The target is a bacterial fluoroacetyl-CoA thioesterase.

Target sequence: MLEKGLTCQSRTVVAADNTAAEMGSGDLPVFATPAMVALMENAAMRAVAAALPAGSTTVGAEMNVTHIKPSGAGAEITATAVLAEVEGRKLTFNVGARDAEGMIGEGVHIRYIVDREKFMSKVK

Starting minibinder: MYRLTVRVTVTEPDEDDPKIESESTYERSASGDDLDELEKKARKAMFELLSNAPFNARFKIIKTYE

Backbone model:
């Protein structure tokens, strides 16, 4: 079941808690780049979750993306992740994010399948 | 105790000659006792490192566990 084409979307609305603020100002907040990255990562994690063995999860290793367009307060952001390659435990996703006017970011995300207990014993 | 490093590289075109690109690298490390804690700290580190992220830039975010 873990195969190319698995996909998921995650959505959020731009609000004070996910906007960038410069110099502590309360001016015109826009959707923060790290919030976009987190939403893309969430979509990728969810896209494969049901296909993983029990006790396994994924960890994000790399995100390589652009953020090309600001989105203002109240905008609905949709991130989409599509599993593009499976190479052993390495999963490569194509990721994108859009608002109502179009694409705001896109790129590639890499996650690794890990057994939770085995992973933590190795980092010890 | 486990250690995590988040490295962010920001690549953006030069203001005067867009064929030239500049690259800046930022890093933060954190420690935690389990994977869920480390993932929360990784997210916090990313938010802090990208608090002033420019638009029309490329971002490469690498997480390393040790």
């Amino acid at each position: 079941m873990l195969e190319k084409g698995l996909t998921c979307q995650s959505r959020t609305v731009v609000a004070a808690d996910n906007t960038a603020a410069e110099m502590g100002s309360g001016d015109l907040p826009v959707f923060a780049t790290p919030a976009m990255v987190a939403l893309m990562e969430n979509a990728a994690m969810r896209a494969v979750a049901a296909a993983l063995p029990a006790g396994s999860t994924t960890v994000g290793a790399e995100m390589n993306v652009t953020h090309i367009k600001p989105s203002g307060a109240g905008a609905e952001i949709t991130a989409t992740a599509v599993l593009a390659e499976v190479e052993g435990r390495k999963l490569t996703f194509n990721v994108g994010a859009r608002d109502a006017e179009g694409m705001i970011g896109e790129g590639v995300h890499i996650r690794y399948i890990v057994d939770r207990e085995k992973f933590m014993s190795k980092v010890k | 105790m486990y250690r995590l490093t988040v490295r962010v590289t920001v690549t953006e075109p030069d203001e005067d000659d867009p064929k030239i690109e500049s690259e800046s690298t930022y890093e933060r490390s954190a420690s935690g006792d389990d994977l869920d804690e480390l993932e929360k700290k990784a997210r916090k580190a990313m938010f802090e490192l990208l608090s002033n992220a420019p638009f029309n830039a490329r971002f490469k975010i690498i997480k390393t566990y040790e």

All structures and outcomes here are computed predictions, and binding was never measured.

## Design 1: F47L

The binder's Phe47, on the helix, packs against the target's Pro34 and Ala35. What happens with leucine there?

Result: F47L is predicted to diminish binding. Leu47 keeps Pro34 but trades Ala35 for the target's Met23, and the binder's Ser51 gains a backbone hydrogen bond to the target's Gly26. A flat ring probably covers this patch better.

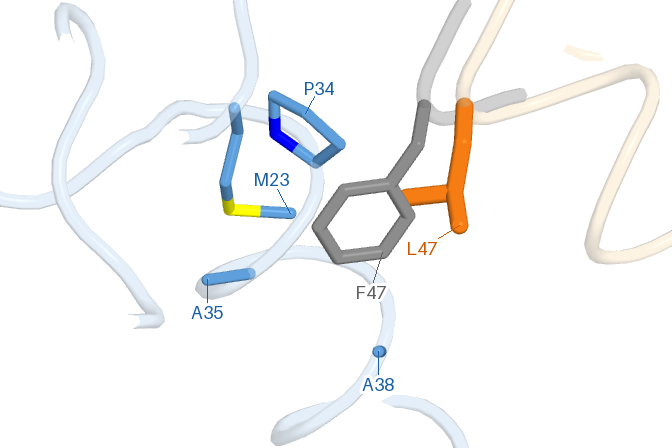
F47L beside the target's Met23, Pro34 and Ala35, with the old side chain gray, the new one orange and target residues blue. Here and below, any dashes link polar atoms that lie close in one sampled model; a bond that most other predictions lack is treated as absent in the text.

## Design 2: E66R

Glu66 ends the binder and only grazes the target's Val123. Does reversing its charge matter?

Result: It scores level with the running best. Arginine also just brushes Val123, suggesting that charge matters little here.

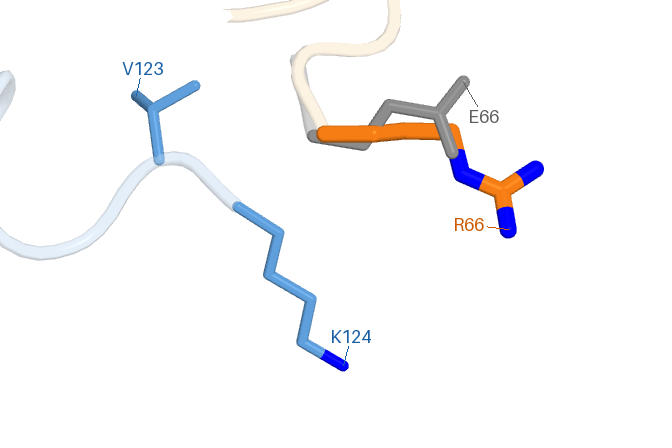
E66R near the target's Val123 and Lys124.

## Design 3: I61L

Ile61, on the binder's third strand, packs against the target's Val37 and Met63 and pairs with the Met63 backbone. How does its isomer compare?

Result: I61L underperforms in silico. The backbone bond survives, but both packing contacts go, and gains at the binder's Phe47 and Phe59 do not compensate. Isoleucine's shape, branched next to the backbone, seems to fit better.

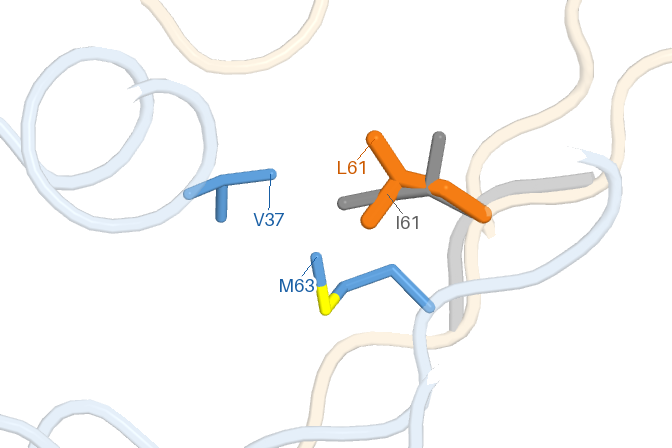
I61L with the target's Val37 and Met63.

## Design 4: D34S

Asp34, in a binder loop, lightly touches the target's Met120. What does serine do?

Result: Predicted affinity holds steady. Serine makes the same faint contact, so the acid appears dispensable.

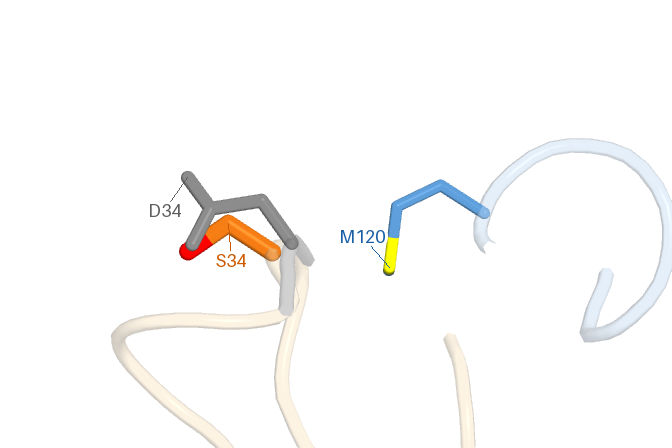
D34S near the target's Met120.

## Design 5: L50I

The binder's helical Leu50 rests on the target's Pro34. How does isoleucine fare?

Result: L50I scores below the running best. Ile50 adds the target's Thr33, but the binder's Tyr2, Ala53 and Arg58 lose contacts while Phe47 and Phe55 gain others. Branching next to the backbone suits helices poorly and may shift the fit.

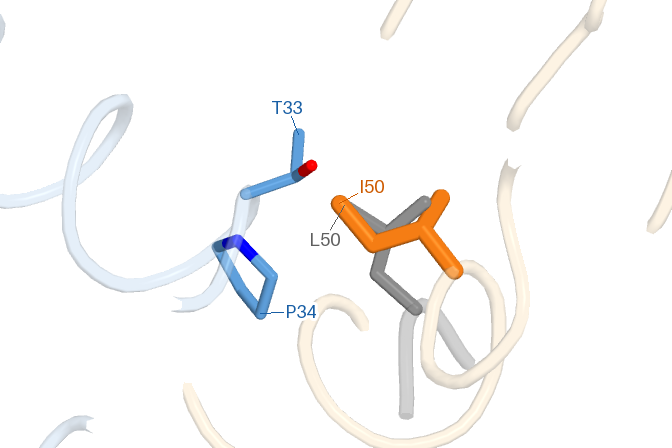
L50I with the target's Thr33 and Pro34.

## Design 6: A57Q

Ala57, in a binder loop, skims the target's Val65, Thr66 and His67. What follows from a longer, polar side chain?

Result: The calculation disfavors A57Q. Glutamine makes no firmer contact. The binder's Phe55 gains the target's Ile68, but Ala53 and Arg58 lose the target's Thr33 and Thr66, so the extra bulk may displace the loop.

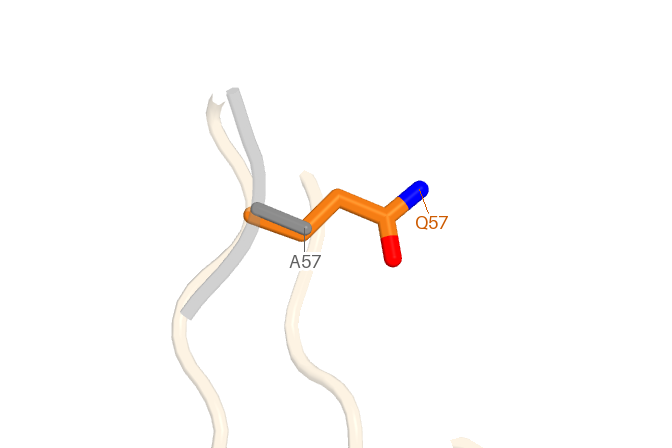
A57Q, with no target residue close enough to draw.

## Design 7: F47Y

What if the binder's Phe47, lying on the target's Pro34 and Ala35, gains a hydroxyl?

Result: The calculation has no real preference. Tyr47 keeps both contacts, which supports the idea that the ring is what leucine lacked.

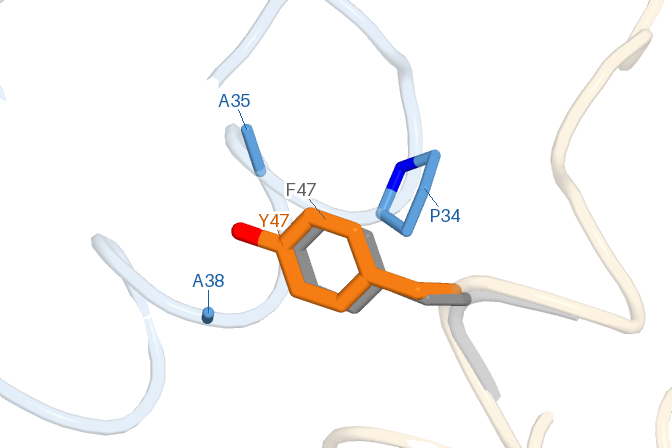
F47Y with the target's Pro34, Ala35 and Ala38.

## Design 8: L38A

Leu38, on the binder's helix, has no lasting contact with the target. What does trimming it do?

Result: Predicted affinity falls. Ala38 makes no steady contact either. The binder's Phe47 gains the target's Ala38, but Tyr2 and Leu35 lose the target's Lys124 and Val59. Leucine may help hold those binder residues in position.

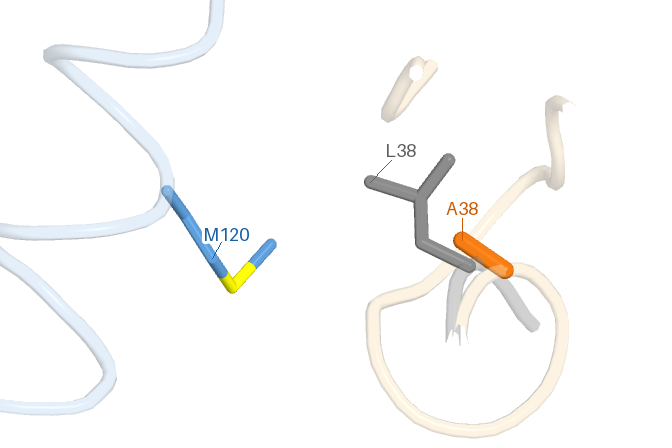
L38A near the target's Met120.

## Design 9: L35F

The binder's helical Leu35 nestles against the target's Val59, Phe119 and Met120. How does a larger hydrophobic residue compare?

Result: L35F performs about the same in silico. Phe35 keeps these partners and adds the target's Thr57 and Arg116, a reminder that more contacts need not raise predicted affinity.

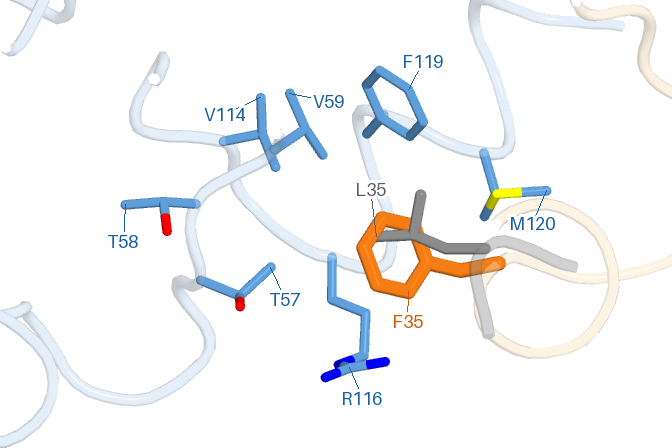
L35F among the target's Thr57, Val59, Arg116, Phe119 and Met120.

## Design 10: L50M

What happens when methionine replaces the binder's Leu50 against the target's Pro34?

Result: Predicted binding is essentially unchanged. Like isoleucine, Met50 reaches the target's Thr33, but the other contacts stay intact, perhaps because its flexible, unbranched chain suits the helix.

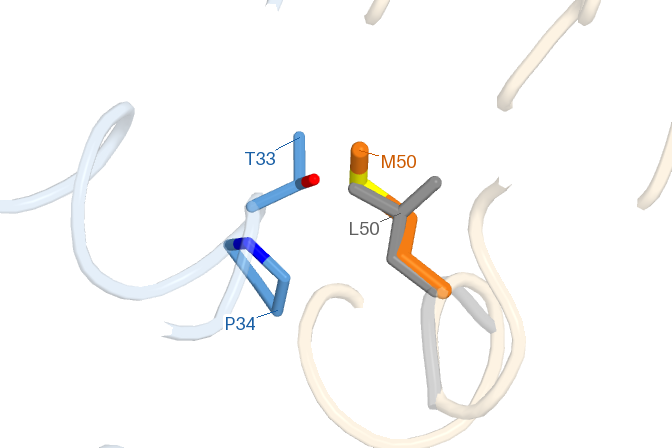
L50M with the target's Thr33 and Pro34.

## Design 11: Y2R

Tyr2, on the binder's first strand, hydrogen-bonds to the backbone of the target's Met120 and packs against Met120, Val123 and Lys124. What does arginine do here?

Result: Y2R is predicted to boost binding and becomes the running best, so later designs carry it. Arg2 bonds to the backbone of the target's Phe119 and lies against Phe119, Met120 and Lys122, while the binder's Leu35 gains the target's Arg116. Arginine's positive tip may suit the exposed carbonyls at the end of this target helix.

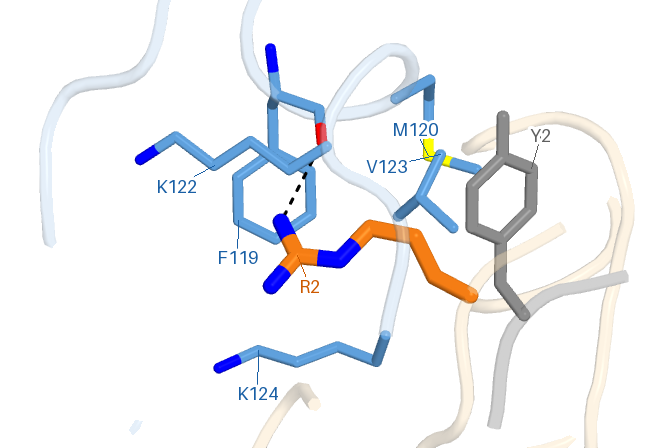
Y2R with the target's Phe119, Met120, Lys122, Val123 and Lys124.

## Design 12: K60A

In the running best, Lys60 on the binder's third strand only brushes the target's Glu62, Met63 and Asn64. Does shortening it matter?

Result: K60A scores about even. Alanine still grazes Met63 and Asn64, and the lysine's charge apparently contributed little.

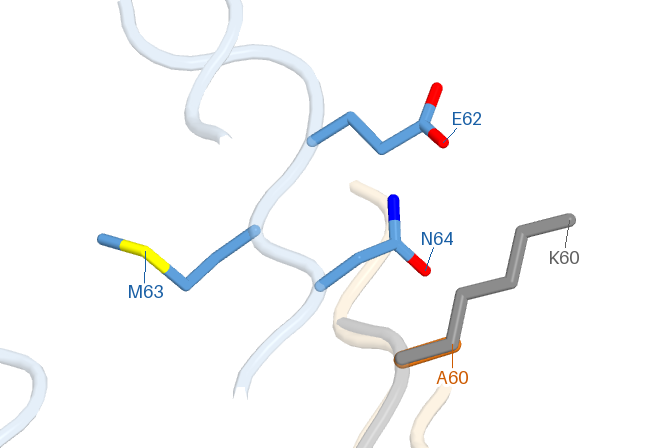
K60A near the target's Glu62, Met63 and Asn64.

## Design 13: E39P

The binder's helical Glu39 sits near a like charge, the target's Glu41. What is the effect of proline?

Result: E39P underperforms the running best in silico. The like-charge pairing disappears, but the binder's Leu35 and Lys63 lose the target's Val59 and Gly60, and Arg2 nears the target's positive Lys122. Proline lacks a backbone NH and probably distorts the helix.

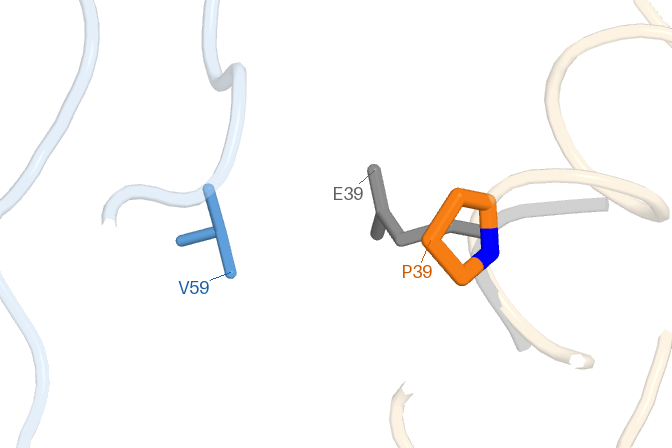
E39P near the target's Val59.

## Design 14: S51A

Ser51, in a binder loop, makes no consistent target contact. Does removing its hydroxyl change anything?

Result: Predicted affinity stays much the same. Ala51 also finds no partner, and the binder's Lys63 loses a hydrogen bond to the target's Gly60 at no evident cost.

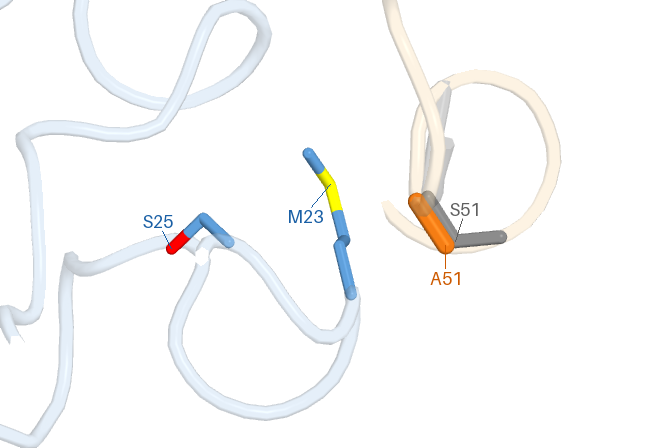
S51A near the target's Met23 and Ser25.

## Design 15: Y65E

Tyr65, on the binder's third strand, packs against the target's Val59 and Phe119. How does glutamate fare?

Result: Predicted affinity falls sharply. Glu65 holds no steady contact, and the binder's Lys63 loses its hydrogen bond to the target's Gly60. A short, charged side chain is probably a poor cover for this hydrophobic patch.

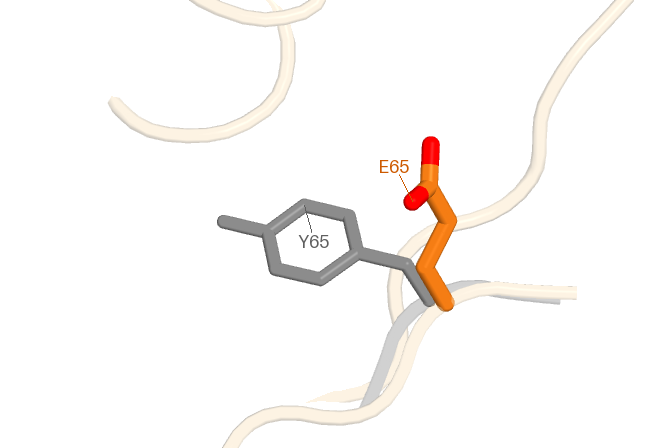
Y65E, with the old binder laid onto the new pose and no target residue close enough to draw.

## Design 16: K63Y

Lys63, on the same binder strand, forms a salt bridge with the target's Glu41, packs on and hydrogen-bonds to Gly60, and pairs with the Ala61 backbone. What happens with tyrosine?

Result: K63Y outperforms in silico and is carried forward as the running best. Tyr63 keeps the backbone pairing, hydrogen-bonds to Glu41 and packs against Glu41, Gly60 and Ala61. The binder's Met46 gains the target's Ala38 and Glu39 no longer sits near Glu41, though Tyr65 loses the target's Val59. The ring likely covers the small glycine and alanine well while its hydroxyl satisfies the acid.

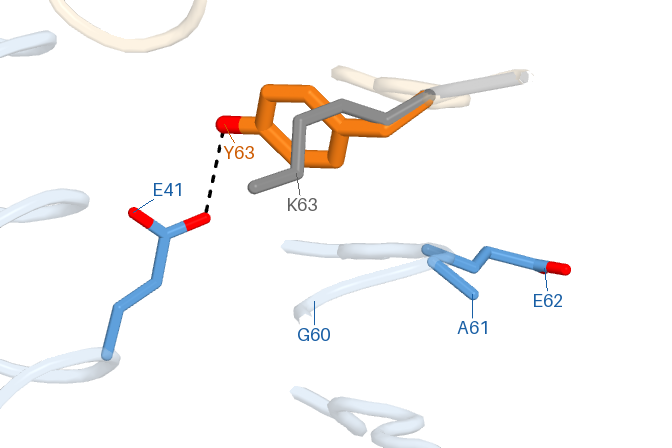
K63Y with the target's Glu41, Gly60 and Ala61.

## Design 17: A57G

The binder's Ala57 still skims the target's Val65, Thr66 and His67. What if its side chain goes altogether?

Result: The calculation treats the two about equally. Glycine keeps the same light contacts. Given the glutamine outcome, small size seems to be what counts.

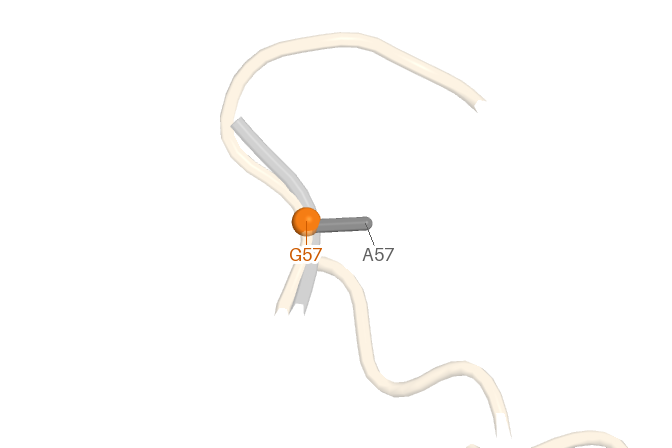
A57G, with no target residue close enough to draw.

## The final design

The best design overall is Y2R+K63Y, which scores far above the start and has a confidently predicted interface.

Final sequence: MRRLTVRVTVTEPDEDDPKIESESTYERSASGDDLDELEKKARKAMFELLSNAPFNARFKIIYTYE

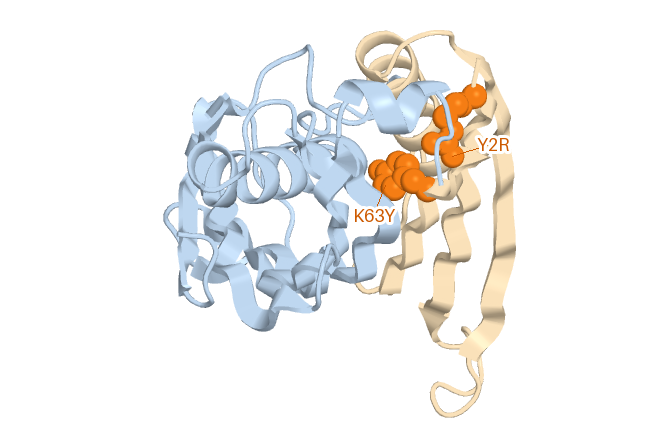
The final complex, with the target pale blue, the binder pale orange and the Y2R and K63Y side chains as orange spheres.

## What this target wants

The predictions favor a binder whose backbone pairs with the target's Ala61, Met63, Val65 and His67. Along that binder strand, they prefer isoleucine at 61 against the target's Val37 and Met63, tyrosine at 63 to cover Gly60 and bond to Glu41, and tyrosine at 65 against Phe119.

On the binder's helix, they favor an aromatic ring at 47 and leucine or methionine at 50 over the target's Pro34, leucine or phenylalanine at 35 by the target's Val59, Phe119 and Met120, and leucine at 38, which touches Met120 in the final model. Arginine is preferred at binder position 2, reaching the target's Phe119 backbone. The binder's Asp36 salt bridge to the target's Arg116 and Phe55 packing by the target's His67 and Pro70 persist but were never varied.

Binder positions 34, 51, 60 and 66 tolerate the mutations tried. The calculation disfavors proline within the helix, bulk at 57, alanine at 38, leucine at 47 or 61, isoleucine at 50 and, most strongly, glutamate at 65.